# Shaping a minibinder for a TIGR00725 family protein

Target, a TIGR00725 family protein: MRKKVVSVIGGHKCSKEVEQLSLKLGKELAKVVDILISGGLSGTMESVCKGFKEGKGVTIGIITSYDKNDANPYVDIVIPTGIGLARNVLVVKSADVVVALPGEAGTLSEIAFCLQFGIPVISLNSWDIQGVIKAKTVDQAVCKVKELLPASPGDNGIKKFKKGQGFYKQGEAG

Starting binder, 77 residues: QISMAELVLIIQAAGYDDVFSDYSEKASFDKKTQTLILKNKKGERAEFAFDKKGDLRLKKYDKNGKLKSDKIIAKKQ

Predicted starting complex, target first:
Amino acid sequence: MRKKVVSVIGGHKCSKEVEQLSLKLGKELAKVVDILISGGLSGTMESVCKGFKEGKGVTIGIITSYDKNDANPYVDIVIPTGIGLARNVLVVKSADVVVALPGEAGTLSEIAFCLQFGIPVISLNSWDIQGVIKAKTVDQAVCKVKELLPASPGDNGIKKFKKGQGFYKQGEAG
Amino acid sequence: QISMAELVLIIQAAGYDDVFSDYSEKASFDKKTQTLILKNKKGERAEFAFDKKGDLRLKKYDKNGKLKSDKIIAKKQ
Repeated sequence: MRKKVVSVIGGHKCSKEVEQLSLKLGKELAKVVDILISGGLSGTMESVCKGFKEGKGVTIGIITSYDKNDANPYVDIVIPTGIGLARNVLVVKSADVVVALPGEAGTLSEIAFCLQFGIPVISLNSWDIQGVIKAKTVDQAVCKVKELLPASPGDNGIKKFKKGQGFYKQGEAG
Repeated sequence: QISMAELVLIIQAAGYDDVFSDYSEKASFDKKTQTLILKNKKGERAEFAFDKKGDLRLKKYDKNGKLKSDKIIAKKQ
């Protein structure tokens, strides 16, 4: 049976406020999913990994370089791809649900990948763009993650998005 | 900074893919300003750029350079 996976995306630099938000998000997500995936580097990625490990979850870091030692210290399993920014597709496509933390234009492009692939993406105080699921608190974000997680191996969050909407999130959902 | 390809992906994801059909004569991208300019045969242009608040905007200008619309298509929180 497949493990339930959430990916978290965000900037490799962050304010103290975003650091605390990320830490709390990681800890609360560990209560509802088995695996957290991130880009495995600094900033929000490090803080969310730390929180997830404090919650006794397993972290995977899919990093840009060939050197597994570039991963932050809270990554349990490092995947050193060496493919640079192209690894962002792997981060989002490996997840059942994605949560976006505050970040720059690179975070916006990762959100766009989610939207184009029909992967549910929750914007926790991050970019407001057509199709994201908005959340203002960690508790709201985690509640939405729980709602979107697949119930069985053949079920994915796309079915909840697609009810009345197809791939694009129009109509009654959302 | 993001690439032109990444900006195009964002534009498509935001639901503004029709702008590429409407402004299909020329395209230019300035990597320093992260600005994509599209022009049509009528001399009209569409600009995608991040403003000083960091929001991604779509501005459309008529053939005389007069601003016809200005929309935020992705808002930075």

The site combines a helical stretch of the target, from A105 to Q116, with neighbouring loops that carry E104, W127, D128 and I129. Every structure and binding outcome here comes from computation, not measurement.

## The last strand and the first helix

Problem: Does A to L at position 74 help or hurt?

Solution: It hurts predicted binding and is dropped. In the binder's last strand, A74 nestles against target L108, W127 and I129. L74 makes no lasting contact and the binder sits differently, suggesting that leucine is too large for this spot.

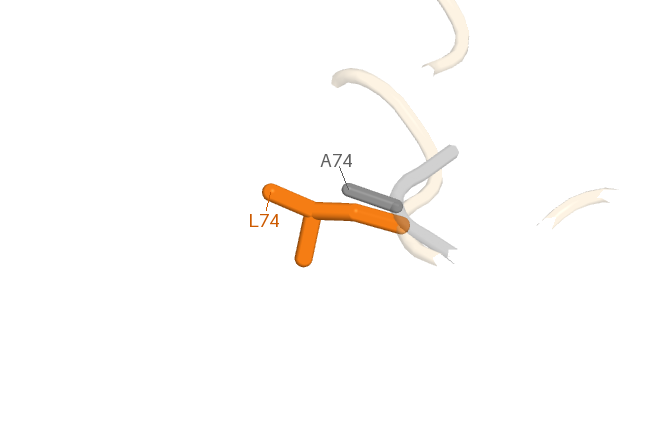
A to L at position 74, with the old binder overlaid on the new pose, the old side chain gray, the new one orange and no target residue (otherwise blue) near enough to draw. Each close-up shows one of several predicted models, with close polar atoms joined by dashes; the text counts only contacts that most of the models share.

Problem: If Q to E at position 12 were the only change, would predicted binding stay the same?

Solution: No, it would increase, and this candidate becomes the best design so far. The swap adds negative charge to the first helix, but both residues only graze target Q116, so the contacts leave the gain unexplained.

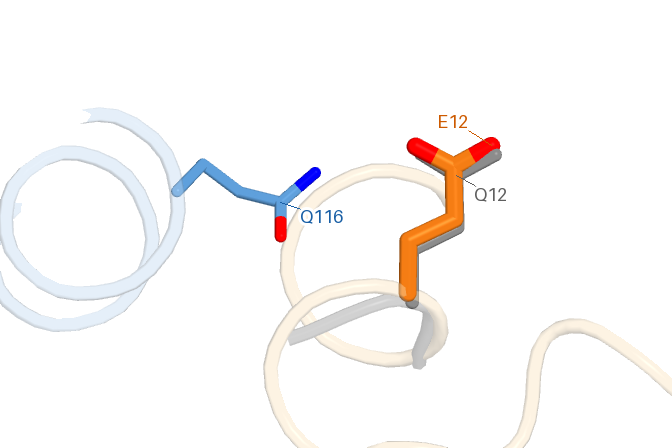
Q to E at position 12, beside target Q116.

Problem: Is it bad news to combine I to A at position 10, E to L at position 12 and A to S at position 74?

Solution: Yes, predicted binding falls, and the swaps are discarded. Binder position 10 loses target L108, S109 and A112, while position 74 loses target L108, W127 and I129. In a changed pose, binder L12 meets target L85 and A105. Lost hydrophobic packing is a plausible cause, though no swap can be singled out.

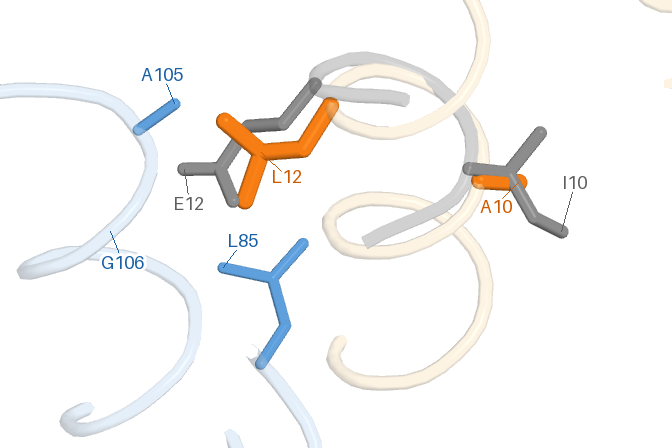
I to A at position 10 and E to L at position 12 near target L85, A105 and G106, with the old binder overlaid on the new pose.

Problem: Claim: L to N at position 9 improves on the best design so far. Agree or disagree?

Solution: Disagree; predicted binding is about equal, so leucine stays. Binder L9 lies against target A112, F113 and Q116. Asparagine keeps the F113 contact and hydrogen-bonds to Q116, perhaps offsetting the lost packing.

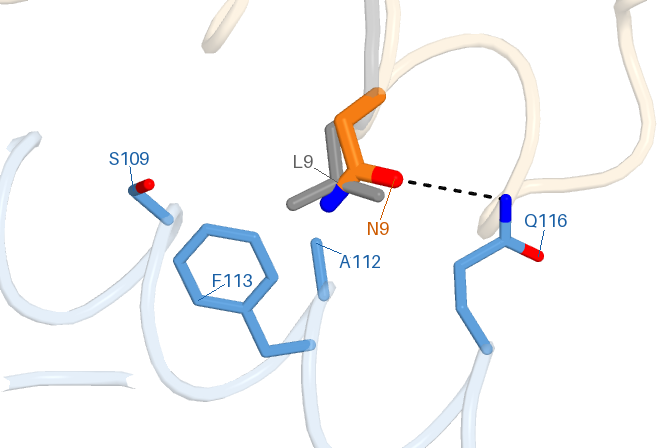
L to N at position 9, with target S109, A112, F113 and Q116.

Problem: Does combining L to N at position 9, D to K at position 18 and D to N at position 55 help or hurt?

Solution: It helps predicted binding, and all three swaps are carried forward. Binder N9 again hydrogen-bonds to target Q116. Position 18, in the second helix, has no stable contact before or after, while N55, in the fourth strand, now brushes target W127. Since N9 alone is neutral, removing two negative charges may matter, but neither change is tested separately.

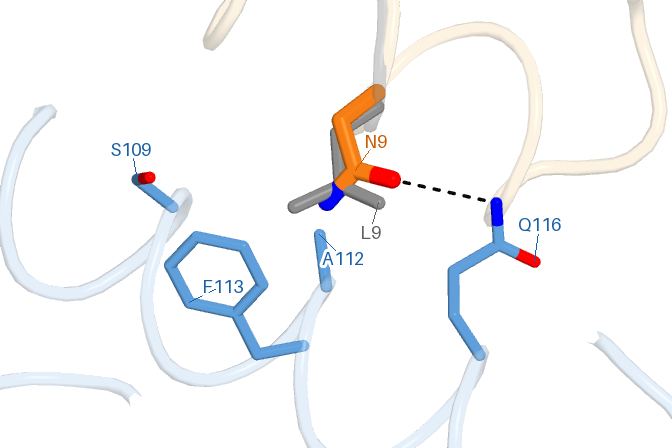
The L to N swap at position 9 in this combination, with target S109, A112, F113 and Q116.

## The ends of the binder chain

Problem: If I to W at position 2 were the only change, would predicted binding stay the same?

Solution: No, it would drop sharply, so isoleucine stays. I2, in the binder's opening loop, rests on target A105. With tryptophan, the binder cannot be placed reliably. The large ring may simply not fit.

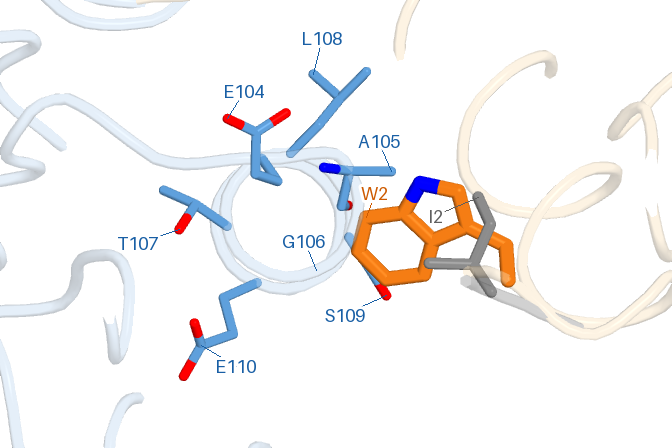
I to W at position 2, overlaid on the earlier pose, with target E104 through E110.

Problem: Is it bad news to combine E to Y at position 12, K to L at position 76 and Q to Y at position 77?

Solution: Yes, predicted binding is far worse, and the candidate is set aside. Beforehand, binder K76 forms a salt bridge with target E104 and touches W127, while binder Q77 lies along target N125, S126 and W127. Leucine cannot make that bridge, but with three swaps and no trustworthy pose, the cause remains uncertain.

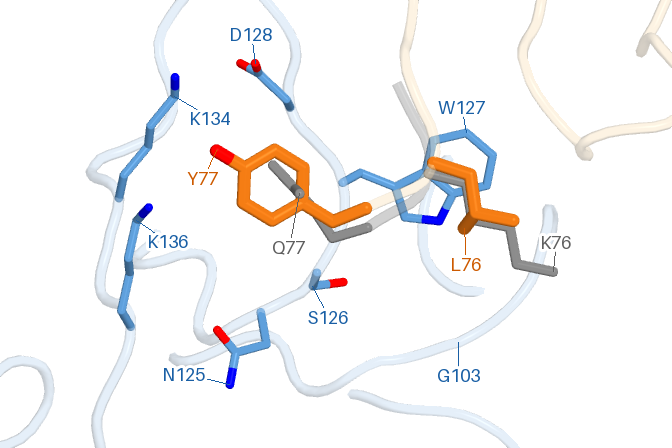
K to L at position 76 and Q to Y at position 77, with target residues including N125, S126, W127 and D128.

Problem: Claim: K to R at position 75 makes a better binder. Agree or disagree?

Solution: Disagree; modelled binding is about equal, and lysine is retained. Either loop residue forms a backbone-to-backbone hydrogen bond with target D128, which probably makes the choice between these positive side chains unimportant.

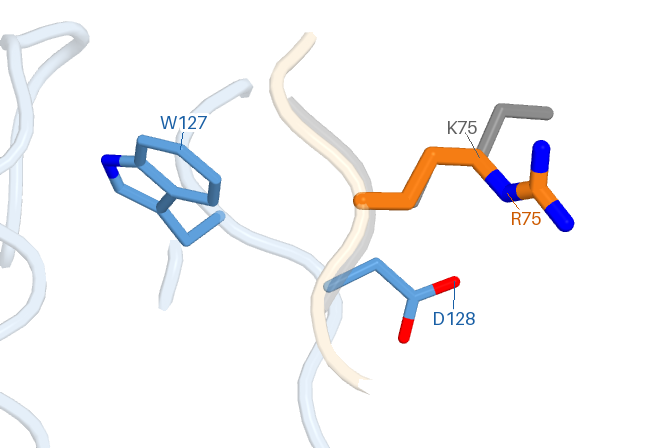
K to R at position 75, with target W127 and D128.

## Where helix meets helix

Problem: Does A to G at position 13 help or hurt?

Solution: It hurts predicted binding greatly, so alanine stays. Binder A13 fits against target A112, L115 and Q116, which glycine hardly reaches. Binder N9 and Q77 gain contacts, but binder E6 loses target S109 and binder F50 loses target A105. Removing the methyl group likely leaves a gap and makes the helix more flexible.

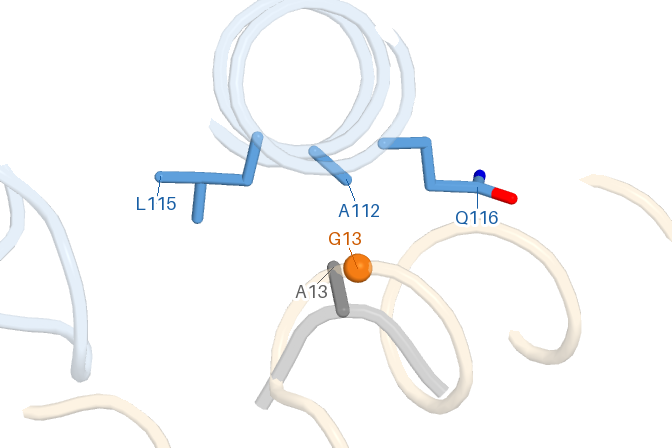
A to G at position 13, with target A112, L115 and Q116.

Problem: If N to F at position 9 were the only change, would predicted binding stay the same?

Solution: No, it would fall steeply, and asparagine is kept. Phenylalanine trades the hydrogen bond to target Q116 for packing against A112, F113 and Q116, while binder F50 loses target L108. Leucine does about as well as asparagine without that bond, so the ring's bulk is the likelier problem.

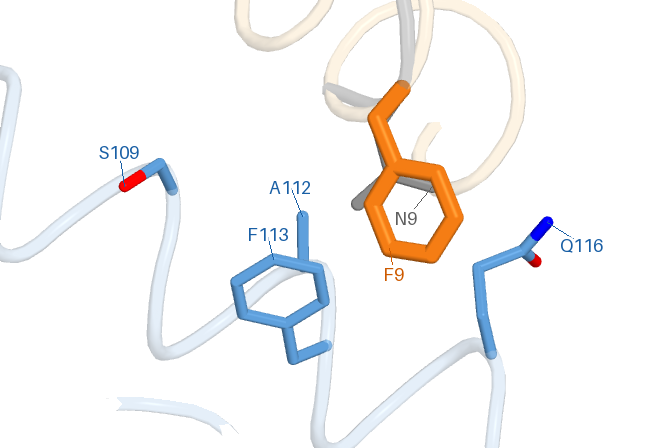
N to F at position 9, with target S109, A112, F113 and Q116.

Problem: Is it bad news to combine V to L at position 8, N to L at position 9 and I to A at position 10?

Solution: Yes, computed binding is far weaker, and none is kept. The binder shifts: position 8, previously without a stable contact, meets target L108 and S109, and position 9 touches target L85 and F113. Position 10 disengages. Both candidates carrying A10 change pose, hinting that I10 anchors the helix, although neither isolates that swap.

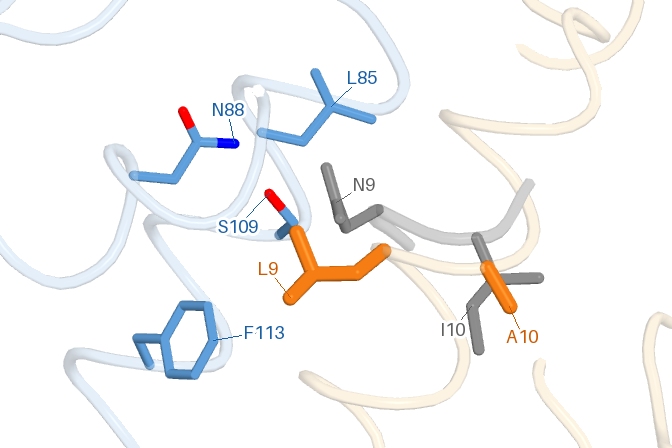
N to L at position 9 and I to A at position 10 near target L85, N88, S109 and F113, with the old binder overlaid on the new pose.

Problem: Claim: E to A at position 6 improves on the best design so far. Agree or disagree?

Solution: Disagree; it is predicted to bind worse, so glutamate stays. Binder E6 lies against target S109 and hydrogen-bonds to it. Alanine only skims that serine and has no polar side-chain atoms, which probably explains the loss.

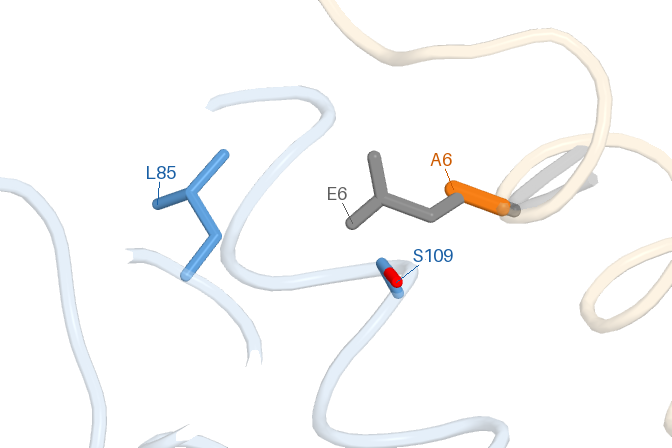
E to A at position 6, with target L85 and S109.

Problem: Does I to Y at position 10 help or hurt?

Solution: It severely hurts predicted binding and is rejected. Binder I10 sits among target L108, S109 and A112, whereas the tyrosine candidate has no dependable placement. A long, hydroxyl-tipped ring may be too big or too polar for this patch.

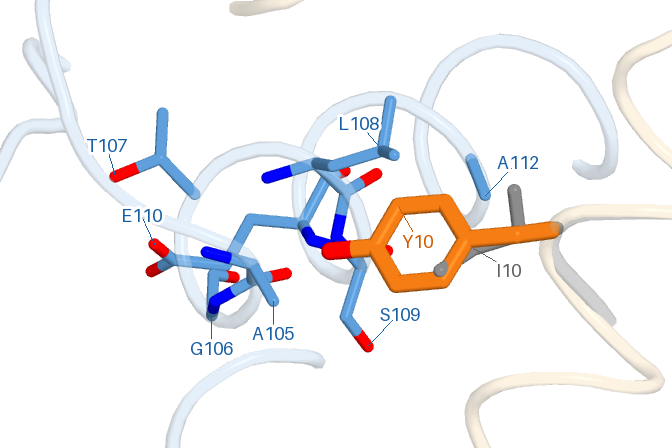
I to Y at position 10, overlaid on the earlier pose, with target residues including L108, S109 and A112.

## The opening loop and the start of the first helix

Problem: If I to N at position 2 were the only change, would predicted binding stay the same?

Solution: No, it would decrease greatly, so isoleucine remains. Asparagine still touches target A105, and binder E12 gains a hydrogen bond to target Q116, but binder F50 loses target A105 and W127. A polar amide may support this hydrophobic cluster less well than isoleucine.

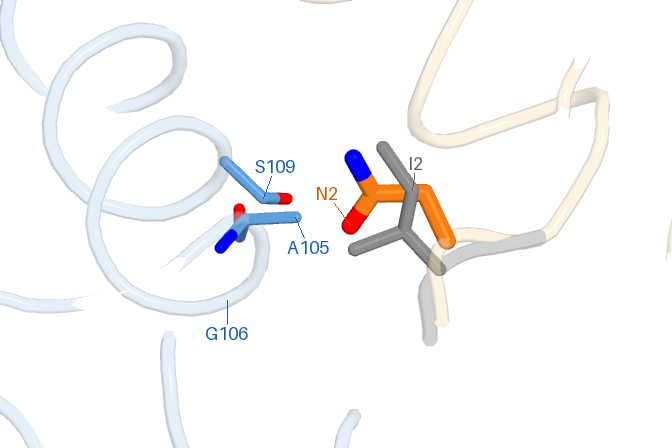
I to N at position 2, with target A105, G106 and S109.

Problem: Is E to V at position 6 bad news for binding?

Solution: Yes, the prediction is far worse, and glutamate is kept. Like alanine, valine loses the hydrogen bond and scarcely reaches target S109. Binder F50 also parts from target A105 and W127, suggesting that the branched side chain disturbs nearby packing.

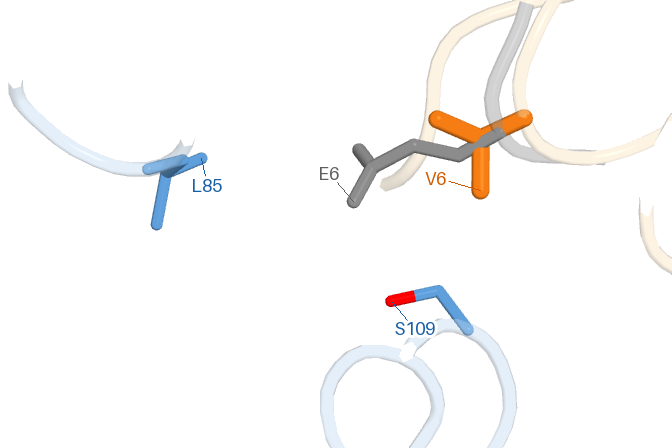
E to V at position 6, with target L85 and S109.

Problem: Claim: M to K at position 4 makes a better binder. Agree or disagree?

Solution: Agree; it is predicted to bind better, and the swap is kept. Neither residue holds a stable contact with the target, so the contacts offer no explanation. Lysine may suit a helix position that lies outside the interface.

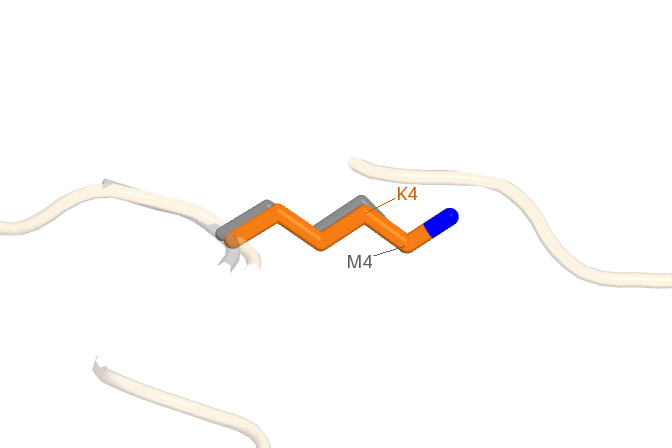
M to K at position 4, with no target residue near enough to draw.

## The whole interface

The best design overall carries K4, N9, E12, K18 and N55, and is predicted to bind far better than the start, with a confidently modelled interface.

Its sequence: QISKAELVNIIEAAGYDKVFSDYSEKASFDKKTQTLILKNKKGERAEFAFDKKGNLRLKKYDKNGKLKSDKIIAKKQ

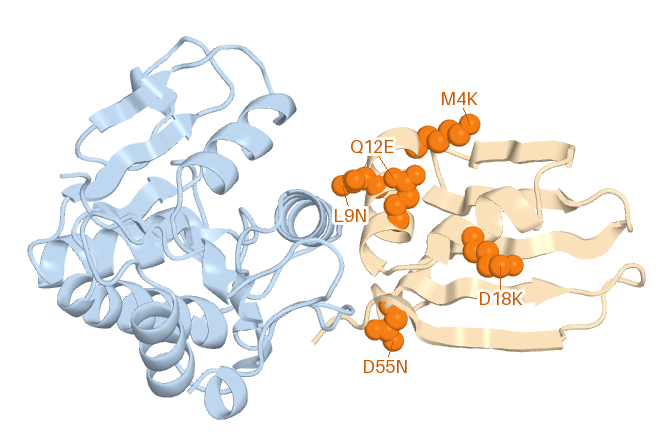
The final complex, with the target pale blue, the binder pale orange and side chains that differ from the start as orange spheres.

The predictions favor compact hydrophobic side chains on the binder: I2 against target A105, I10 against target L108 and A112, and alanines at positions 13 and 74. Binder A14 and F50, never swapped, add to this packing. Around it, they favor binder E6 hydrogen-bonding to target S109, and a tail that pairs with target D128 through its backbone and with target E104 through binder K76, though that salt bridge is never tested alone.

Binder position 9 accepts leucine or asparagine, and position 75 lysine or arginine. At or beyond the rim, the predictions favor K4, E12 and the combination of K18 and N55 with N9. They argue against aromatic rings at positions 2, 9 and 10, asparagine at 2, alanine or valine at 6, glycine at 13 and leucine at 74.